# Binding dihydroneopterin triphosphate 2'-epimerase along a strand edge

The starting design is a 66-residue minibinder that lays its third strand alongside a strand of the target, dihydroneopterin triphosphate 2'-epimerase from Gammaproteobacteria. All structures and binding outcomes here come from computational prediction, and none has been measured experimentally.

Target sequence: MHTAIINITNLRLRTFIGFNQEEREKKQDVVINIEIHYPADAECLFHDEVGHALNYKTITKAVIAKVEEGHFLLLEKLVADILTECHQHPDVSYAKVKVDKPHALRFADSVSLTLEWRKPM

Starting binder sequence: GRSEPEFEVIEDGDIYIYRMSAYFELDGEPYPIQYDYTPPKSAKVAKKLAKEWLAQELRILDARLQ

Structure prediction before any mutation:
């Protein structure tokens, strides 16, 4: 078995994130970084066959929809929801999600939260 | 429950990242969690503000783990 790693780098989306009134009324930019590990077999890697290959495009679409259609009070909830979208797919063995809120605080260029999930053995 | 948090400062030229890392338990399994505060280039006042934000986030985490 080979482990494949897909990275989705600097996915820039807009959402409602924060509990202050202004934050609940205006969408903010967030920057999302995702790392997904899944098993890849020779058919997927070397024979250009789709079959039951990983649906990382489907995962990406689900993440985009969840984030852009959501309203989040806490960064923890936003990151956890993205992580859940990543590992709902049964082939995913590990996922790591980092979400940055650029300019979230007056004296910060960014604050971020990173969560990881690992499939139980 | 959670592990004791680890605090570190990551320096890359003029950029400073104030990081808090820990593990929390869910059903007996440890899960890592990492918070980063990235100040503007003027880092002198940022240490106090980073510590305040990280402390607030730690209190939020503790409340959620109860």
């Amino acid at each position: 078995m080979h482990t494949a790693i897909i990275n989705i780098t600097n996915l820039r989306l807009r959402t409602f994130i924060g509990f202050n009134q202004e934050e609940r009324e205006k969408k903010q930019d967030v920057v999302i970084n995702i790392e997904i590990h899944y098993p890849a077999d020779a058919e997927c890697l070397f024979h250009d066959e789709v079959g039951h290959a990983l649906n990382y495009k489907t995962i990406t679409k689900a993440v985009i929809a969840k984030v852009e259609e959501g309203h989040f009070l806490l960064l923890e909830k936003l990151v956890a929801d993205i992580l859940t979208e990543c590992h709902q797919h049964p082939d995913v063995s590990y996922a790591k999600v980092k979400v940055d809120k650029p300019h979230a605080l007056r004296f910060a260029d960014s604050v971020s939260l990173t969560l990881e999930w690992r499939k139980p053995m | 429950g959670r592990s004791e948090p680890e605090f570190e400062v990551i320096e890359d030229g003029d950029i400073y990242i104030y990081r808090m890392s820990a593990y929390f338990e869910l059903d007996g399994e440890p899960y890592p969690i990492q918070y980063d505060y990235t100040p503007p280039k003027s880092a002198k006042v940022a240490k106090k503000l980073a510590k305040e934000w990280l402390a607030q986030e730690l209190r939020i985490l503790d409340a959620r783990l109860q």

Binder residues Gln34, Asp36 and Thr38 form backbone hydrogen bonds with the target between Asp109 and Thr114. Side chains from this binder strand and from the binder's helix rest against target Leu105, Phe107, Val111, Leu113 and Leu115. Each variant is made from, and compared with, the reference: the best design so far, initially the starting one.

## The central strand and the helix

Problem: What does Asp36Ser, midway along the binder's third strand, do?

Solution: It is predicted to weaken binding. Asp36 pairs with target Ser112 through the backbone, which serine could also do, yet the variant cannot be placed confidently on the target. That contact alone does not explain the result.

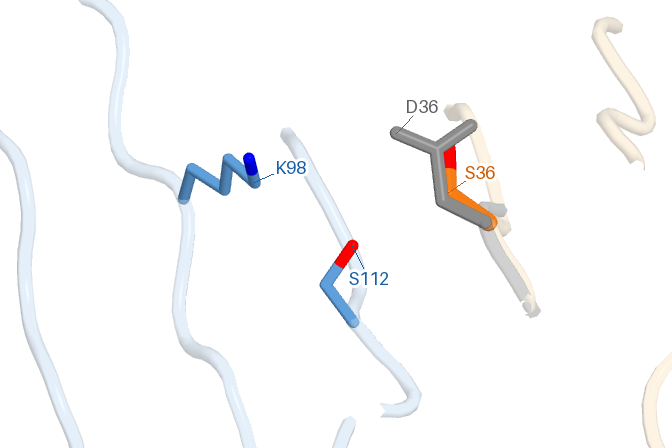
Asp36Ser is shown with the old side chain in gray, the new one in orange, and target Lys98 and Ser112 in blue. Dashes in these pictures mark polar contacts in a single prediction; the text follows the consensus of the predictions, so the two can differ.

Problem: How does Glu57Ile, in the binder's helix, fare?

Solution: The variant ranks worse. Glu57 sits close to target Glu76, so removing its charge might be expected to relieve repulsion. Instead the binding geometry becomes uncertain, for reasons the contacts leave open.

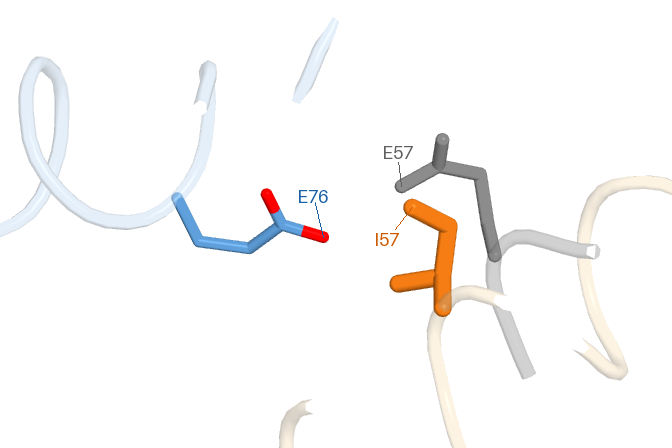
Glu57Ile is shown beside target Glu76.

Problem: What follows from Asp36Asn, which turns the strand's acid into an amide?

Solution: Predicted binding weakens, and the pairing with target Ser112 is no longer reliably modelled. Asparagine is close to aspartate in size and shape, which suggests that the negative charge matters.

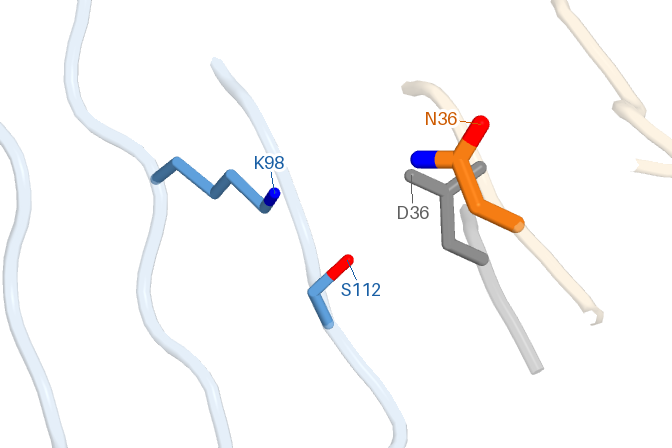
Asp36Asn appears with target Lys98 and Ser112.

Problem: Where does Asp36Thr rank?

Solution: It ranks worse than the reference. Threonine generally suits strands, but the backbone link to target Ser112 gives way to an uncertain arrangement. A preference for strands apparently cannot replace what aspartate supplies.

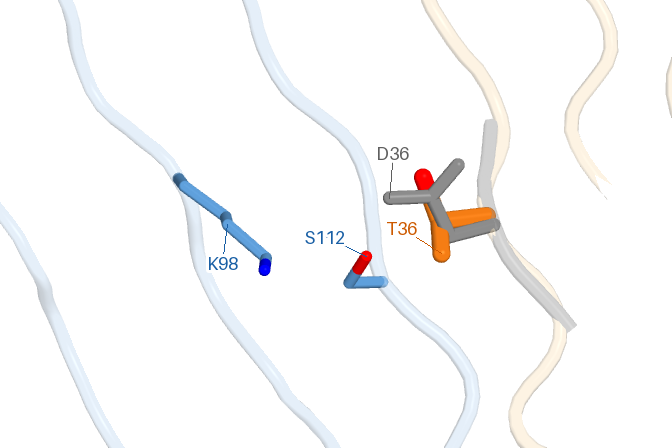
Asp36Thr is overlaid on the reference pose, with target Lys98 and Ser112.

Problem: What is the effect of Ile60Glu, late in the binder's helix?

Solution: This mutation is predicted to weaken binding. Ile60 only grazes target Glu76, and the variant has no dependable placement. A plausible cause is the added negative charge near that target acid, which already has binder Glu57 as a neighbour.

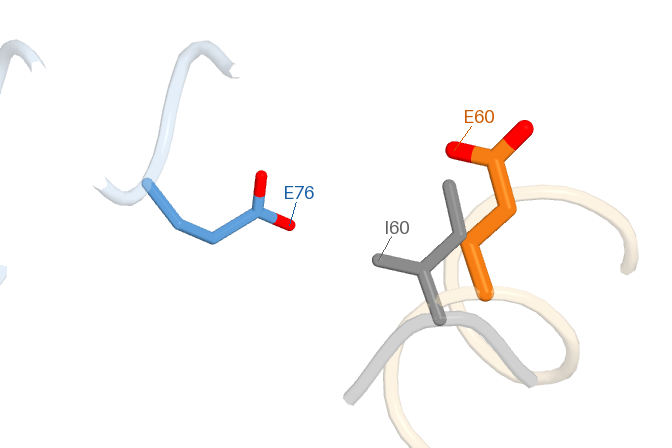
Ile60Glu is drawn with target Glu76.

Problem: How does Tyr35Val + Trp53Ile, changing strand and helix together, compare?

Solution: The pair ranks worse. In the reference, Tyr35 hydrogen-bonds to target Glu76 and lies against Leu113, while Trp53 covers target Leu105 and Val111. The smaller replacements yield no trustworthy complex, perhaps because they leave this hydrophobic surface underfilled. Neither mutation can be blamed individually.

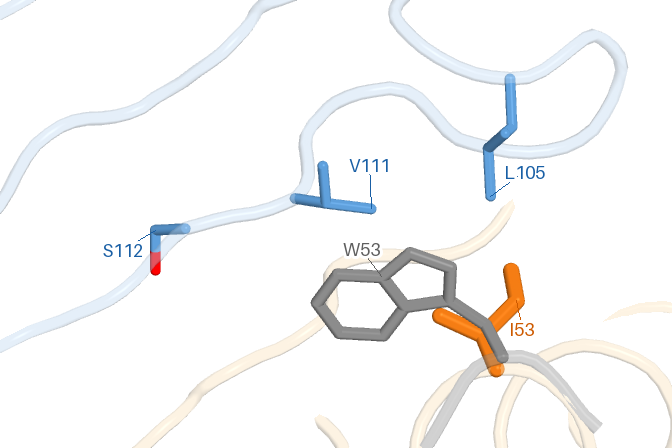
Trp53Ile is superimposed on the reference pose, with target Leu105, Val111 and Ser112.

Problem: What happens with Asp36Tyr + Trp53Val, again in strand and helix?

Solution: Binding is predicted to weaken. Neither the pairing of position 36 with target Ser112 nor the packing of position 53 against target Leu105 and Val111 can now be assigned with confidence. The lost charge, the lost tryptophan ring or both could be responsible.

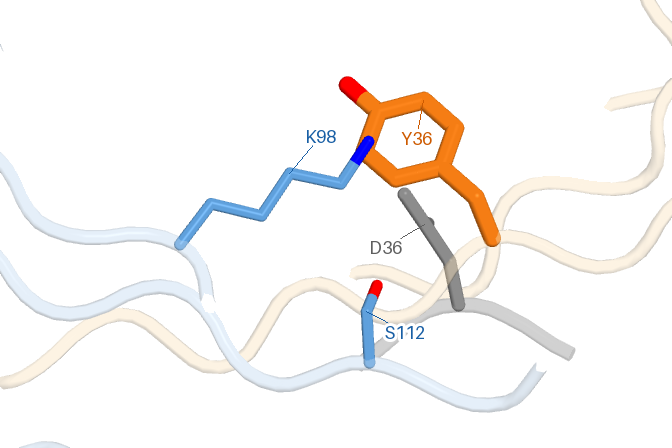
Asp36Tyr from the double variant is laid onto the reference pose, with target Lys98 and Ser112.

Problem: How does the binder's third strand respond to Gln34Glu?

Solution: The variant ranks worse. Gln34 makes a backbone hydrogen bond with target Thr114, whereas the glutamate version finds no convincing fit. Since the side chains are similar in shape, the new charge is the likely cause, possibly through repulsion from binder Asp36 on the same face of the strand.

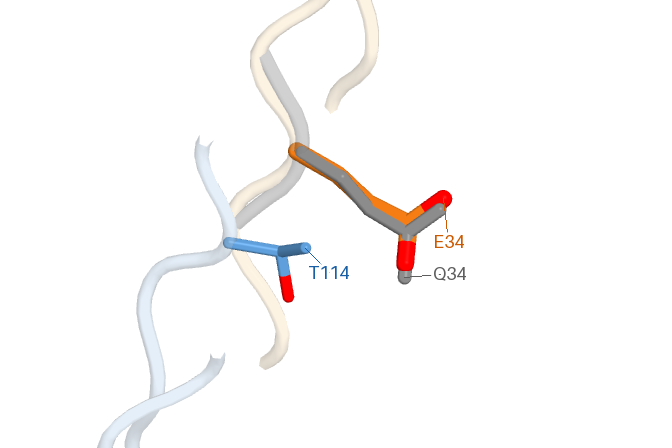
Gln34Glu is shown next to target Thr114.

Problem: What does Asp36Tyr do on its own?

Solution: It is predicted to weaken binding. Even with binder Trp53 intact, the pairing with target Ser112 becomes doubtful. An aromatic ring seems to be no substitute for the acid.

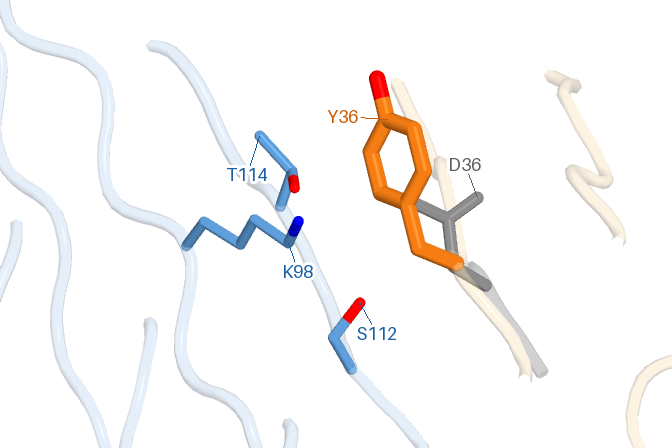
Asp36Tyr is overlaid on the reference pose, with target Lys98, Ser112 and Thr114.

Problem: Where does Pro40Trp + Trp53Tyr, at the strand's end and in the helix, rank?

Solution: This combination ranks worse. Pro40 nestles against the target loop at Phe107, Ala108 and Asp109, and Trp53 against target Leu105 and Val111. The variant's position is unresolved. Tryptophan may crowd the loop, or tyrosine may cover too little surface, but the effects cannot be separated.

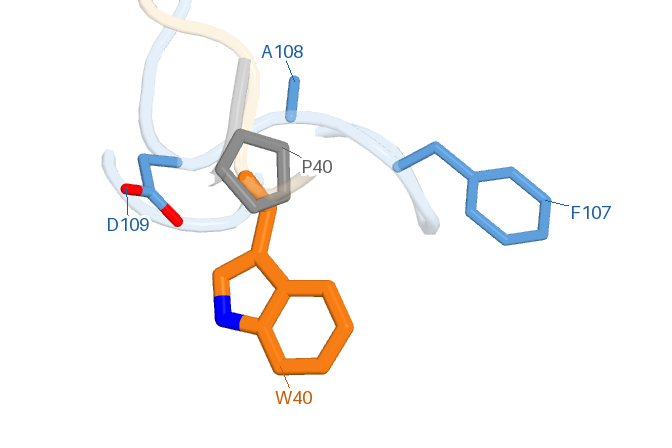
Pro40Trp is superimposed on the reference pose, with target Phe107, Ala108 and Asp109.

Problem: What comes of Ile33Glu in the third strand?

Solution: Weaker binding is predicted. Ile33 lies against target Leu113 and Leu115, and no reliable complex emerges with glutamate. Burying a charge against two leucines is costly, which probably accounts for the result.

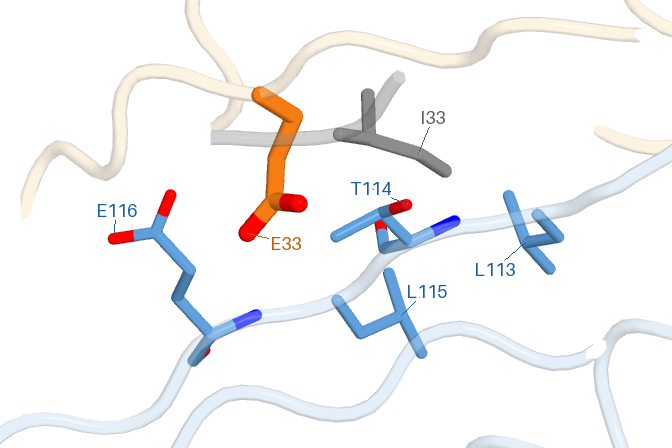
Ile33Glu is laid onto the reference pose, with target Leu113, Thr114, Leu115 and Glu116.

Problem: How does Tyr37Ala, further along that strand, fare?

Solution: It ranks worse. Tyr37 contacts target Leu105, Ala108 and Val111 and hydrogen-bonds to the backbone of Phe107. Alanine has neither ring nor hydroxyl, a likely reason why the binder no longer settles into a clear position.

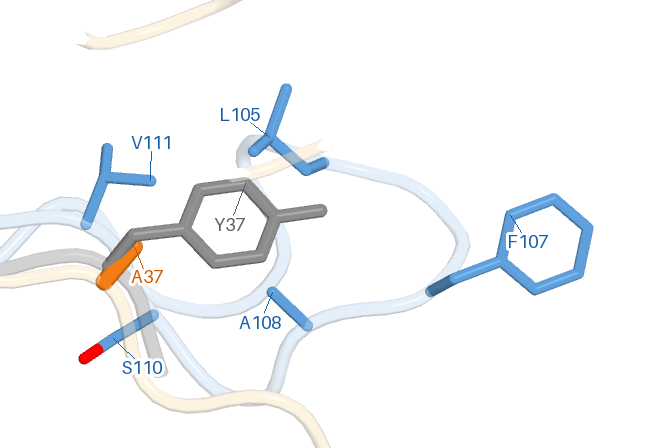
Tyr37Ala appears among target Leu105, Phe107, Ala108, Ser110 and Val111.

Problem: What does the charge reversal Asp36Arg do?

Solution: It is predicted to weaken binding, leaving the pairing with target Ser112 uncertain. Every replacement tried here removes a negative charge and ranks worse. Attraction to nearby target Lys98 would fit that pattern, although this is an inference rather than a modelled contact.

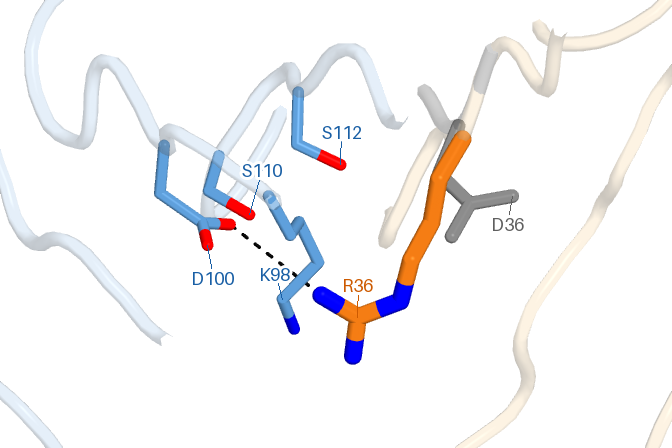
Asp36Arg is drawn with target Lys98, Asp100, Ser110 and Ser112.

## The beginning of the third strand

Problem: How does Pro32Tyr, early in the binder's third strand, compare?

Solution: It ranks far better and becomes the reference. Pro32 simply rests against target Glu116, while Tyr32 keeps that packing and adds a backbone hydrogen bond to it. Proline lacks an amide hydrogen, so replacing it plausibly lets the strand pairing extend.

Elsewhere, binder Glu29 gains a hydrogen bond to target Trp117, and binder Tyr31 now meets target Leu83 and Leu115. Binder Tyr35 loses its hydrogen bond to target Glu76.

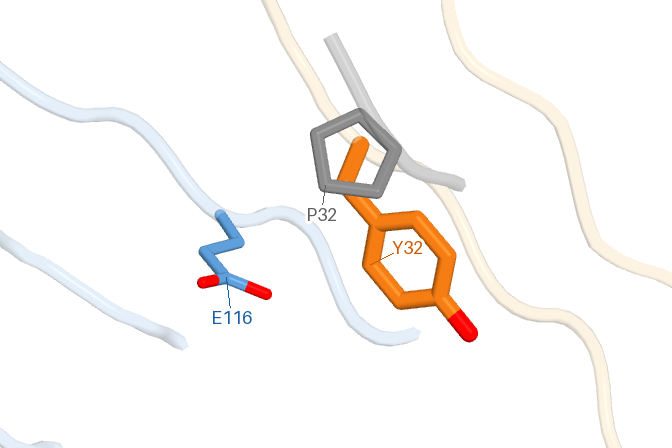
Pro32Tyr is shown with target Glu116.

Problem: What does Tyr32Ile do at the same position?

Solution: Predicted binding is about unchanged, so Tyr32 stays. Isoleucine keeps both the backbone bond and the packing with target Glu116. This suggests that the earlier gain comes from removing proline more than from adding a ring.

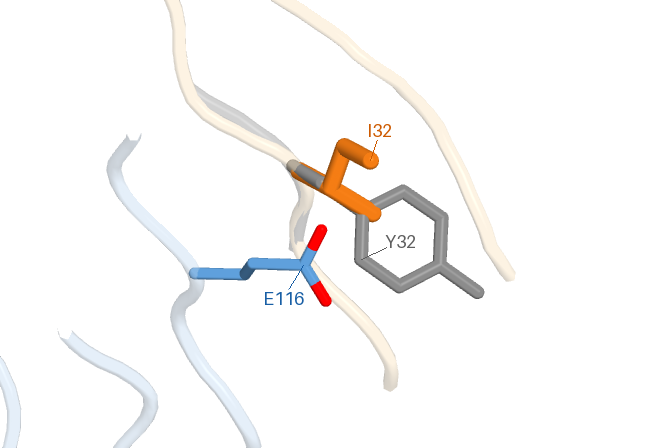
Tyr32Ile is shown beside target Glu116.

Problem: Where does Glu29Met, still earlier in the strand, rank?

Solution: It ranks about level with the reference, and Glu29 is retained. A hydrogen bond to target Trp117 is exchanged for methionine packing against target Pro120. The two interactions may be of similar value, or neither may contribute much.

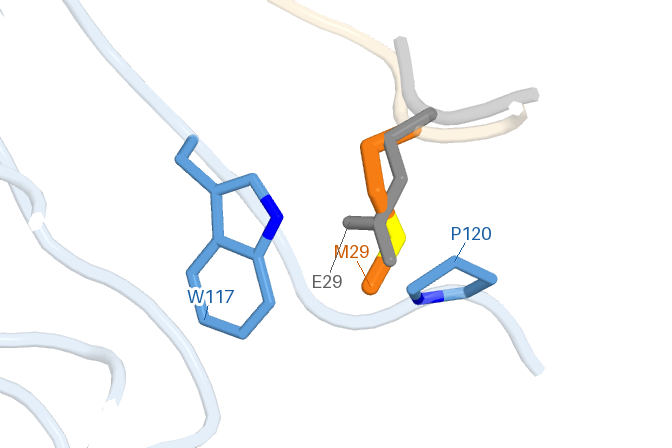
Glu29Met appears with target Trp117 and Pro120.

## The target loop around Phe107

Problem: What is the effect of Pro39Ala, near the end of the binder's third strand?

Solution: It is predicted to strengthen binding greatly and is carried forward. Proline and alanine alike only brush target Phe107, Ala108 and Asp109. Binder Tyr37 even loses its hydrogen bond to the Phe107 backbone, and binder Pro40 its packing against Phe107 and Ala108. The contacts therefore do not explain the gain. Freedom from the proline ring may let the strand adopt a more favorable shape.

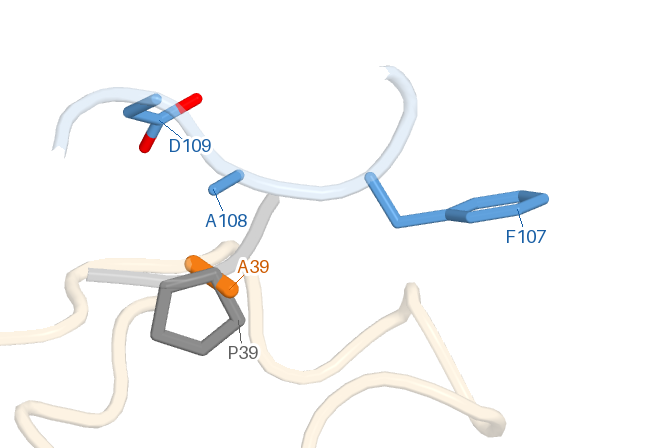
Pro39Ala is drawn with target Phe107, Ala108 and Asp109.

Problem: How does Val45Gly + Leu49Glu, in a binder loop and the following helix, fare?

Solution: The pair ranks better and becomes the reference. Val45 and Leu49 both lean on target Phe107 beforehand. Gly45 hardly reaches it, but Glu49 lies along target Leu105, Arg106 and Phe107 and hydrogen-bonds to the backbone of the latter two. Binder Tyr37 also gains a bond to the backbone of target Ala108.

A carboxylate is well suited to a loop's exposed backbone amides, which may explain the gain. Glycine could also contribute room or flexibility, and neither mutation is tested alone.

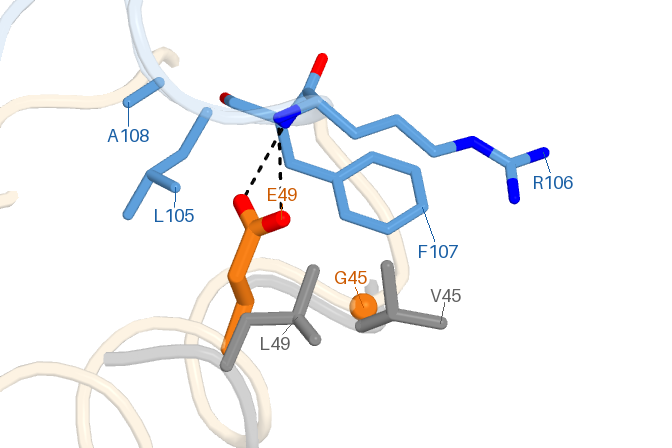
Val45Gly + Leu49Glu is shown with target Leu105, Arg106, Phe107 and Ala108.

## The whole interface

The best design carries Pro32Tyr + Pro39Ala + Val45Gly + Leu49Glu. It ranks far better than the start, and its interface is predicted with confidence.

Final binder sequence: GRSEPEFEVIEDGDIYIYRMSAYFELDGEPYYIQYDYTAPKSAKGAKKEAKEWLAQELRILDARLQ

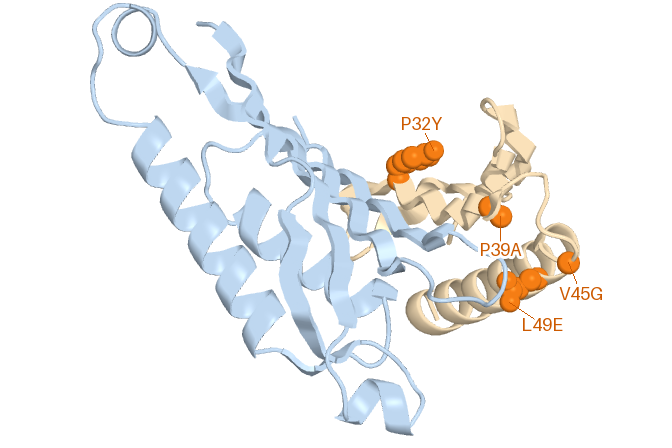
The final complex has the target in pale blue, the binder in pale orange, and side chains that differ from the start as orange spheres.

The predictions favor a binder strand whose positions 32, 34, 36 and 38 pair through the backbone with target Glu116, Thr114, Ser112 and Asp109/Ser110, respectively. Tyrosine and isoleucine serve about equally at 32, and alanine is preferred to proline at 39. Side chains appear to matter even where the contact is through the backbone: aspartate is favored at 36, and glutamine over glutamate at 34.

Alongside this pairing, the predictions favor hydrophobic cover from binder Ile33 on target Leu113 and Leu115, and from binder Tyr37 on target Leu105, Ala108 and Val111. Large aromatics at binder positions 35 and 53 also look useful, though they are changed only in combinations. At the target loop, the favored arrangement has binder Glu49 bonding to the backbone, accompanied by Gly45. Binder position 29 accepts either glutamate or methionine.

The binder features to avoid, by these predictions, are proline at 32 or 39, glutamate at 33, 34 or 60, and trimming Tyr37 to alanine. Isoleucine at 57 is also disfavored, even though it removes a like charge near target Glu76.